The target was ribose-5-phosphate isomerase B: MKIAMACDHGGFHLKEHIKKYLEDKGIEVVDHGTYSEDSVDYPDYAAKLCEDITSGASGAQKGILICGTGIGISIAANKCKGIRAALCGDVFSAKMSREHNNANVLCMGERVLGVGLAEMITDAWLETEFAGGRHERRVNKIMDLEAK

The starting binder was this nanobody, numbered sequentially along its chain: QVQLVESGGGLVQTGGSLRLSCAASGRTISDFTMGWFRQAPGKEREFVSSIGRSGLTAFYANSVKGRFTISRDNAKNTVYLQMNSLKAEDTAVYYCAAKSKRGVPFQEESYIDYWGQGTQVTVSS

Predicted complex (target, then binder):
């Protein structure tokens, strides 16, 4: 399994923590930055990760984006064609975002989540498969909004 | 409906450089993830590099990282592979590839829509 990751400066420490957590579990991480605490603009990092996911350039099919609250980076990601980004603050939302909404990008907030909860959210999100069925029709309607 | 034509291959000494070009016709490459594969004699074709539709994201096989640079010029409908610090193990036929389907790995050849005919690169000591 290969997972793309990116963050702004406000999510830098949580991104590094989750990256190591995933690597320790044998998951390959494609890290698009940022790589320090220096101030950066989160839409640039959302765009990099989203292009990787939609293009398949690295081979990663899912990604994780982190900023201070997760909100801004989730909004930016959802402007990228082909992306279904879910801002998750709890394990139930993480599971449902995969099971029902087929989210391909997880967003989290470093100022919102402790590292333990962030790990649990990430685990639930990566372990849960899309259910299909009636959910597929609704996801297709979401994607149809991009064509307008 | 898309044709891909590679050029720029040839014989080069170890440590040398070559720049490969892949000219596309039929459709604009702005619709495609573009990239390069290579096949050495007696070996399976392997991924070399890929670049996203806007050129924002590029990825490289570990064996070429730091030495090769992929770029695209959508206005000229052309993709490039700048190959520096060439080694004998880089000797291969290099193929340009185009993929339109979103959200699937470029590295999986079954997703590739169009292939070029290949251009030979030979690195001699």
């Amino acid at each position: 399994m290969k997972i793309a990751m990116a963050c702004d400066h406000g999510g830098f420490h949580l991104k590094e923590h989750i990256k190591k957590y995933l690597e320790d579990k044998g998951i390959e991480v494609v890290d698009h930055g940022t790589y320090s605490e220096d101030s950066v603009d989160y839409p640039d990092y959302a765009a990099k990760l989203c292009e990787d996911i939609t293009s398949g350039a690295s081979g990663a099919q899912k990604g994780i984006l982190i900023c201070g609250t997760g909100i801004g980076i989730s909004i930016a990601a959802n402007k990228c064609k082909g992306i279904r980004a879910a801002l998750c603050g709890d394990v139930f939302s993480a599971k449902m975002s995969r099971e029902h909404n087929n989210a391909n990008v997880l967003c989290m907030g470093e100022r919102v989540l402790g590292v333990g909860l962030a790990e649990m959210i990430t685990d639930a999100w990566l372990e849960t498969e899309f259910a299909g069925g009636r959910h597929e029709r609704r996801v297709n309607k979401i994607m149809d909004l991009e064509a307008k | 409906q898309v044709q891909l034509v590679e050029s720029g291959g040839g014989l080069v000494q170890t440590g040398g450089s070559l720049r490969l070009s892949c000219a596309a016709s039929g459709r604009t490459i702005s619709d495609f993830t573009m990239g390069w594969f290579r096949q050495a004699p007696g070996k399976e074709r392997e991924f070399v590099s890929s670049i996203g539709r806007s050129g924002l994201t590029a990825f490289y096989a570990n064996s070429v990282k730091g030495r090769f640079t992929i770029s695209r010029d959508n206005a000229k409908n052309t993709v490039y592979l700048q190959m520096n610090s060439l080694k004998a193990e880089d000797t291969a036929v290099y193929y340009c590839a185009a993929k339109s389907k979103r959200g699937v790995p470029f590295q999986e050849e079954s997703y590739i829509d169009y292939w070029g005919q290949g251009t030979q690169v030979t690195v001699s000591s």

Every structure and effect on binding described here was computed by a model, not measured in a laboratory.

The first mutant changed the binder's Ser50 to Ile, Gly52 to Tyr and Leu56 to Ile, all in CDR2. Ser50 had hydrogen-bonded to the backbone of target Ala57, Gly52 had grazed target Glu51 and Ser55, and Leu56 had rested on the target helix at Ala47, Lys48 and Glu51. Following these substitutions, the complex showed severely impaired predicted binding. No reliable pose emerged; the missing hydroxyl or crowding by the tyrosine may have contributed.

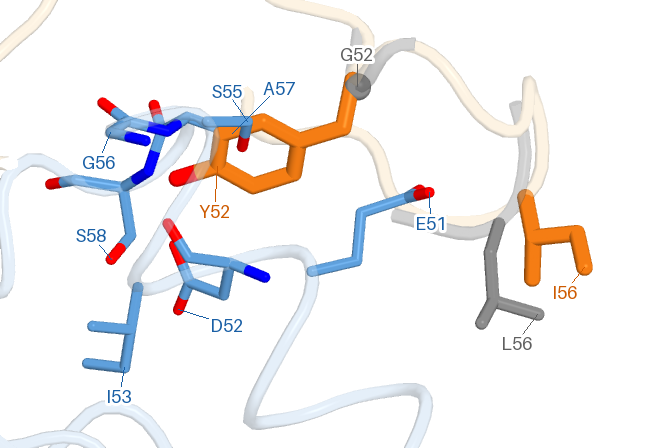
Leu56 to Ile and Gly52 to Tyr overlaid on the parent's pose, with old side chains gray, new ones orange, and target residues including Glu51 and Ser55 blue. In every panel, a dashed line is a polar contact in that particular model; the text goes by what most predictions agree on, which may be fewer bonds.

Next came Thr33 to Arg, Leu56 to Ile and Gly103 to Lys. Thr33, in CDR1, had hydrogen-bonded to the backbone of target Ser55, while the main chain of Gly103, in CDR3, bonded to target Thr54 and Gln61. Given these changes, the model expected greatly diminished binding. It could not place the nanobody with confidence, perhaps partly because arginine could not mimic threonine's short-range bond.

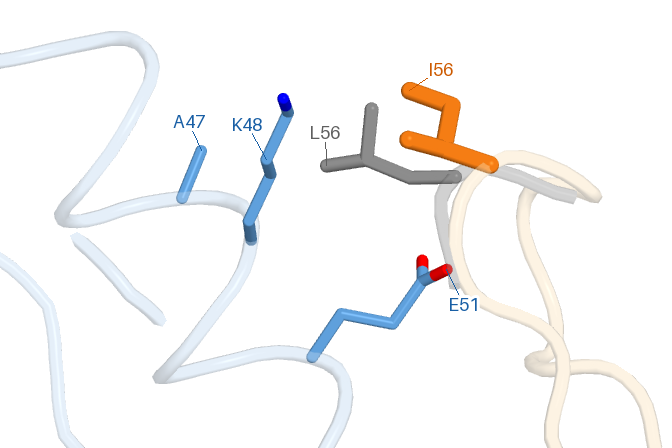
Leu56 to Ile on the parent's pose, beside target Ala47, Lys48 and Glu51.

The third mutant combined Arg53 to Val, Phe59 to Tyr and Pro105 to Leu. On the target, Arg53 had brushed Glu51, Thr54 and Ser55, Phe59 had covered Val30, Ala57 and Ser58, and Pro105 had met Gly59 and Gln61. Its predicted binding was far weaker than the parent's. Without a dependable pose, contacts could not explain the loss.

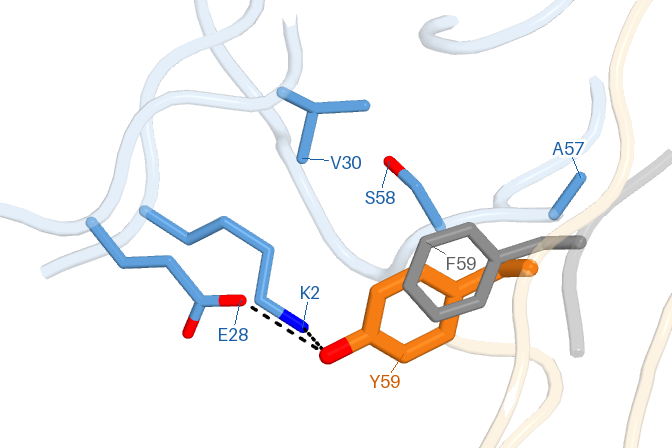
Phe59 to Tyr, with target Lys2, Val30, Ala57 and Ser58.

Thr33 to Ile, Gly52 to Lys and Leu56 to Tyr altered residues lying along the target helix between Ala47 and Ser55. Modelled engagement of the target waned sharply. The pose was uncertain, but isoleucine lacks the hydroxyl Thr33 had offered target Ser55, and the other replacements may have been too bulky.

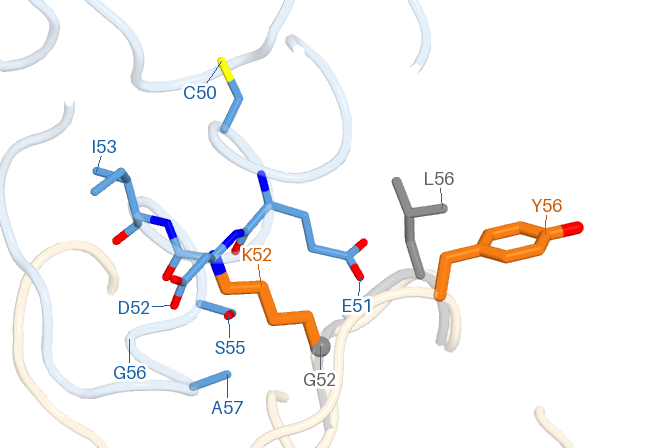
Leu56 to Tyr and Gly52 to Lys on the parent's pose, near target Glu51, Asp52 and Ser55.

Another mutant paired Thr28 to Ser with Thr57 to Val. Thr28 had made no lasting target contact, whereas Thr57 had hydrogen-bonded to target Glu51 and the Lys48 backbone and leaned on Asp52. With the parent as baseline, the pair raised predicted affinity, and this became the new parent. Ser28 still had no steady partner, while Val57 nestled against target Lys48, Glu51 and Asp52. Valine, shaped like threonine but nonpolar, probably suited the carbon portions of those charged side chains, though neither substitution was tested alone.

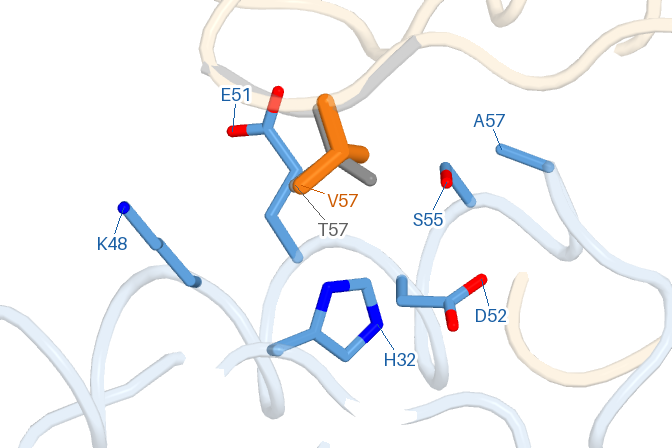
Thr57 to Val among target Lys48, Glu51 and Asp52.

On that background, Val57 to Arg was tried with Arg102 to Ser and Val104 to Thr. Val57 had sat on the helix; Arg102 had only skimmed target Thr54 and Lys81, and Val104 target Ser55, Gly56 and Gln61. After these changes, the complex showed much poorer computed binding. Arg57 hydrogen-bonded to target His32 and Ser102 to the backbone of target Thr54, while Thr104 remained peripheral. However, position 57 no longer packed against target Glu51 and Asp52, nor Leu56 against Lys48, which may have outweighed the gains.

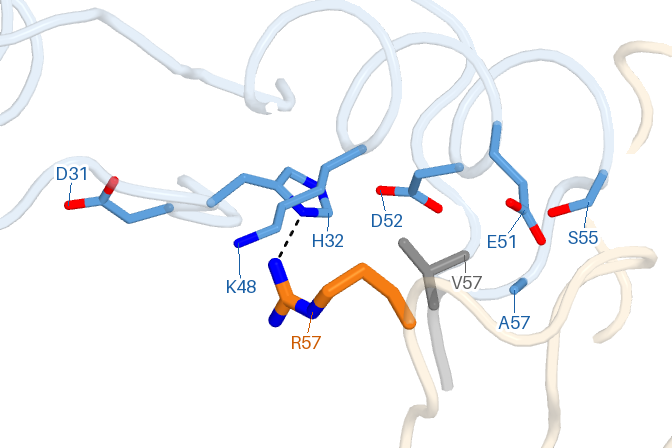
Val57 to Arg, with target His32, Lys48, Glu51 and Asp52.

Gly55 to Asn and Phe59 to Ile followed. The Gly55 backbone had bonded to target Glu51, and Phe59 had lain over target Ala57 and Ser58. For this pair, the model expected much reduced binding. No convincing arrangement was found; possibly the CDR2 turn needed a conformation that glycine adopts more readily.

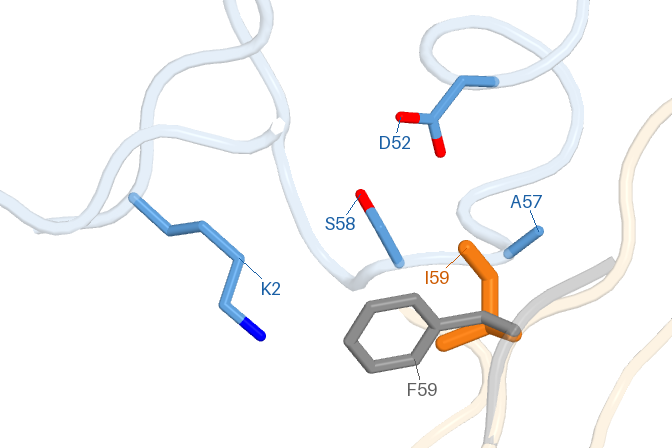
Phe59 to Ile on the parent's pose, near target Ala57 and Ser58.

The eighth mutant carried Phe59 to Tyr, again over target Ala57 and Ser58, and Phe106 to Glu, at a residue bonded backbone to backbone with target Gly56. Its binding was predicted to fall far below the parent's. Its placement was unresolved. Glutamate could in principle keep that main-chain bond, so the cost may have come from its charge, a reshaped CDR3 or the tyrosine hydroxyl.

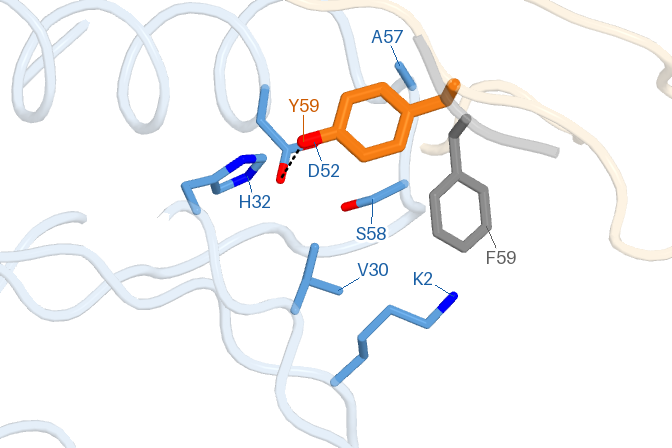
Phe59 to Tyr, with target Val30, His32, Ala57 and Ser58.

Then came Arg53 to Gln, Phe59 to Asn and Lys101 to Arg. Phe59 had covered target Ala57 and Ser58, while Arg53 and Lys101 made only glancing contact around target Thr54. Predicted engagement intensified, and all three were carried forward. Gln53 settled against target Ser55, and Asn59 kept the ring's partners while hydrogen-bonding to the backbone of target Ala57. Arg101 stayed marginal. Elsewhere, binder Arg102 packed against target Thr54 and Lys81, and binder Gln107 lost its bond to target Gly59. A closer fit around the helix end plausibly explained the net gain.

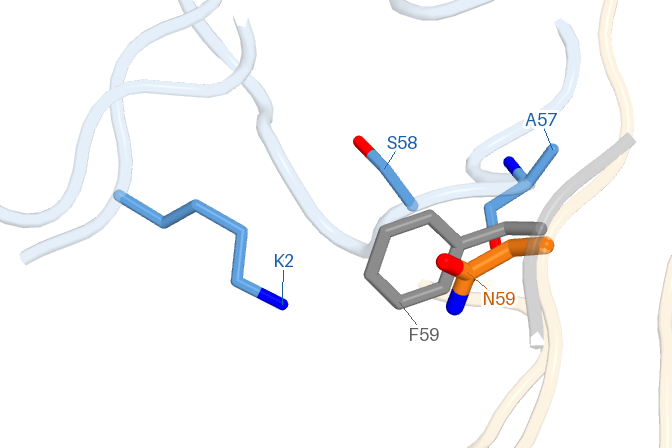
Phe59 to Asn beside target Lys2, Ala57 and Ser58.

In this parent, Leu56 to Ile was paired with Arg102 to Tyr. Leu56 had touched target Ala47, Lys48 and Glu51, and Arg102 had lain against target Thr54 and the similarly charged Lys81. Relative to the parent, the pair greatly lowered computed affinity. Tyr102 additionally reached target Gly82, and binder Asp31 formed a salt bridge with target Lys81. But Ile56 lost target Lys48, and binder Thr33 and Ser50 lost their bonds to the target backbone, suggesting that the central contacts mattered more than relieving repulsion at the edge.

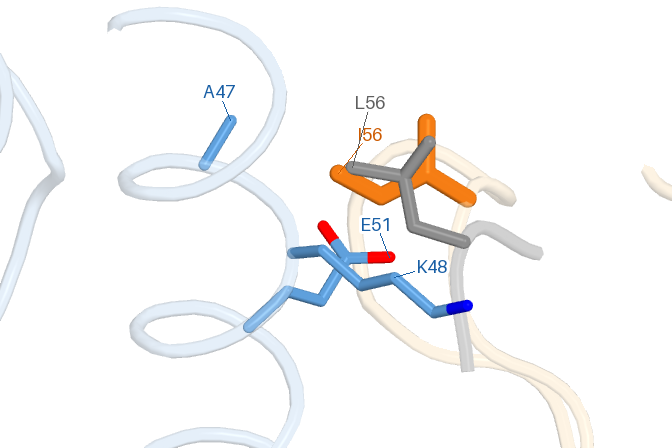
Leu56 to Ile against target Ala47, Lys48 and Glu51.

Thr33 to Glu, Gly52 to Pro and Leu56 to Ile revisited the residues facing target Glu51 and Ser55. Following them, the complex showed badly impaired binding in the prediction. There was no trustworthy pose to inspect, though glutamate cannot ordinarily donate a hydrogen bond as threonine does, and proline may have distorted CDR2.

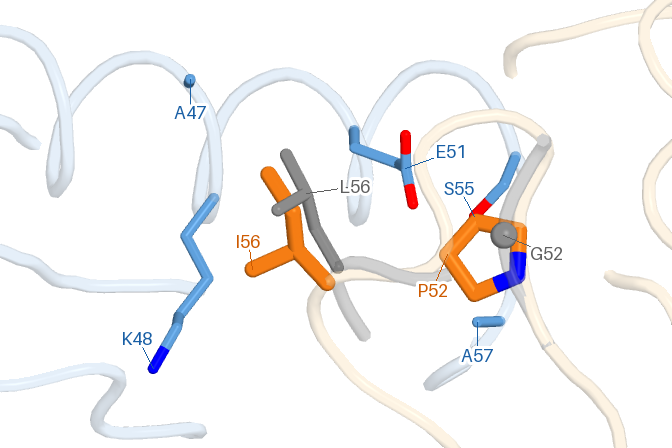
Leu56 to Ile and Gly52 to Pro on the parent's pose, near target Ala47, Glu51 and Ser55.

The next mutant took Gln53 to Phe, Asn59 to Phe and Gly103 to Phe. On the target, Gln53 had touched Ser55, Asn59 had held Ala57 and Ser58, and Gly103 had offered only backbone bonds to Thr54 and Gln61. Given these substitutions, the model expected improved binding, and the mutant became the parent. Phe53 spread over target Glu51, Thr54 and Ser55, its backbone bonding to Glu51, and the restored Phe59 reached target Val30. Phe103 kept glycine's bonds while covering target Ile53, Thr54 and Gly82. Binder Gln107 regained target Gly59, Val57 lost target Lys48, and Arg102 left target Thr54 and the charge of Lys81. The rings probably helped by burying more surface, though none could be credited individually.

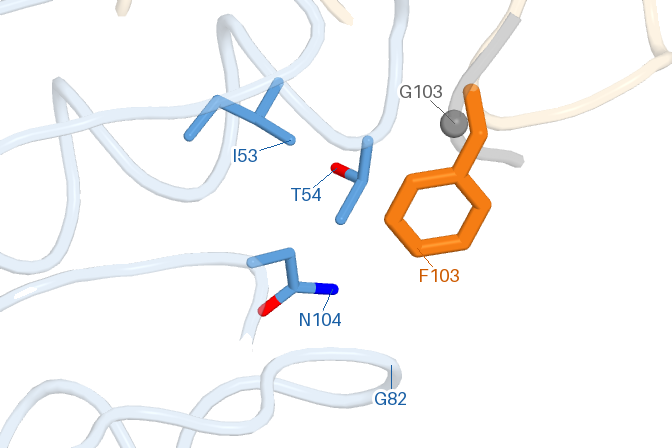
Gly103 to Phe, with target Ile53, Thr54, Gly82 and Asn104.

Gly52 to Phe, Leu56 to Val and Phe103 to Arg came next. Gly52 had lightly touched target Glu51, Ser55 and Ala57, Leu56 had rested on target Ala47 and Glu51, and Phe103 on the patch around target Ile53. This mutant's predicted binding was much weaker than the parent's. It could not be docked reliably; crowding at 52 or lost nonpolar contact at the other sites were plausible causes.

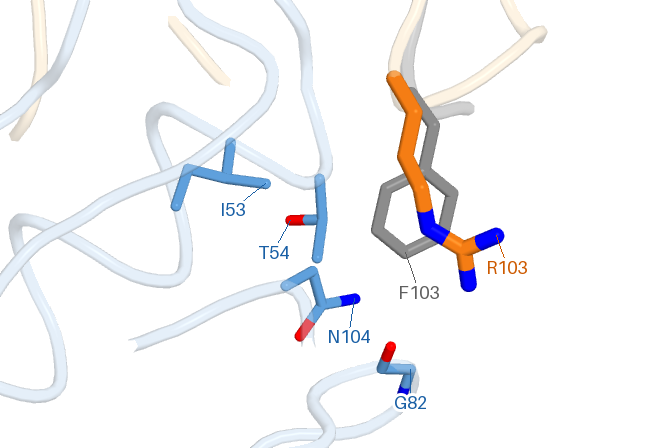
Phe103 to Arg on the parent's pose, near target Ile53, Thr54 and Gly82.

Gly52 to Gln, Gly55 to Tyr and Leu56 to Tyr all lay around target Glu51, to which the backbones of binder Gly55 and Leu56 had bonded. Computed engagement fell steeply. The pose was again doubtful, perhaps because larger side chains deformed the turn that cradled the glutamate.

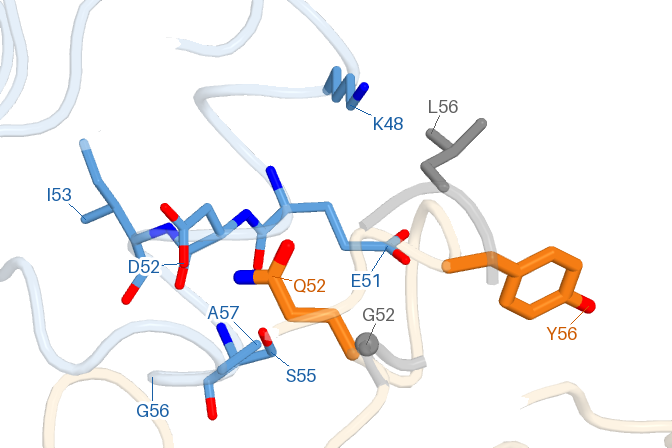
Gly52 to Gln and Leu56 to Tyr on the parent's pose, near target Lys48, Glu51 and Ser55.

A further mutant combined Val57 to Tyr, Phe103 to Gln and Phe106 to Thr. On the target, Val57 had contacted Glu51, Asp52 and Ala57, Phe103 the Ile53 patch, and Phe106 the Gly56 backbone. Against the parent, these substitutions sharply lowered predicted affinity. No clear pose remained; tyrosine may have overfilled valine's site while CDR3 lost its aromatic bulk.

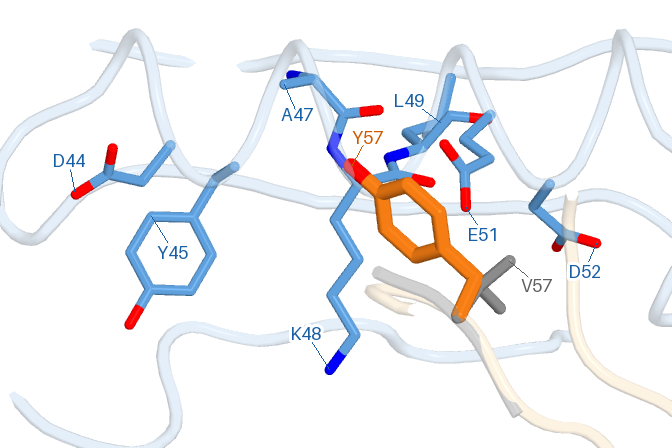
Val57 to Tyr on the parent's pose, near target Lys48, Glu51 and Asp52.

The best design overall was therefore the twelfth mutant: QVQLVESGGGLVQTGGSLRLSCAASGRSISDFTMGWFRQAPGKEREFVSSIGFSGLVAFYANSVKGRFTISRDNAKNTVYLQMNSLKAEDTAVYYCAAKSRRFVPFQEESYIDYWGQGTQVTVSS

It differed from the start by Thr28 to Ser, Arg53 to Phe, Thr57 to Val, Lys101 to Arg and Gly103 to Phe. Its predicted binding was far better, and its interface was modelled with confidence.

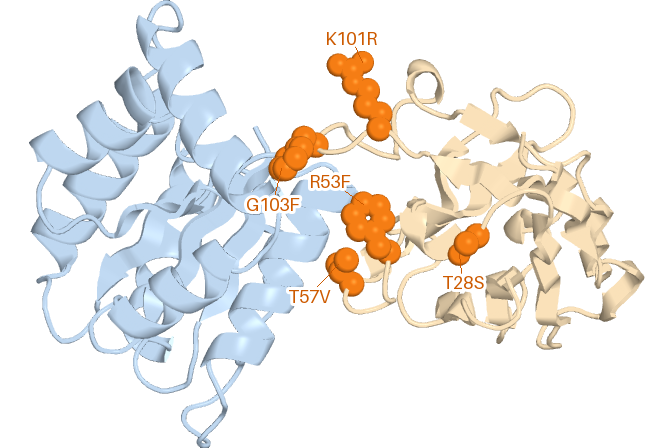
The final complex, with the target pale blue, the binder pale orange and side chains that differ from the start as orange spheres.

The predictions favored a binder that gripped the end of the target's Ala47–Ser55 helix and the following loop, largely through hydrogen bonds involving backbone. Binder residues 53 to 56 held target Glu51, helped by the Ser54 hydroxyl. The polar side chains of binder Thr33, Ser50, Lys99 and Gln107 bonded to target main chain, as did the backbones of 103 and 106. Around this network, the model preferred nonpolar packing from the binder: phenylalanine at 53 and 103, leucine at 56, compact valine at 57 and proline at 105. Both phenylalanine and asparagine at 59 appeared in improved mutants.

The predictions disfavored mutants that replaced binder Gly52, Gly55, Thr33, Leu56 or Phe106, put a large residue at 57, or put tyrosine or isoleucine at 59. Those substitutions always came with others, so each warning remained tentative. New peripheral hydrogen bonds or a salt bridge did not rescue predicted binding when central contacts were lost.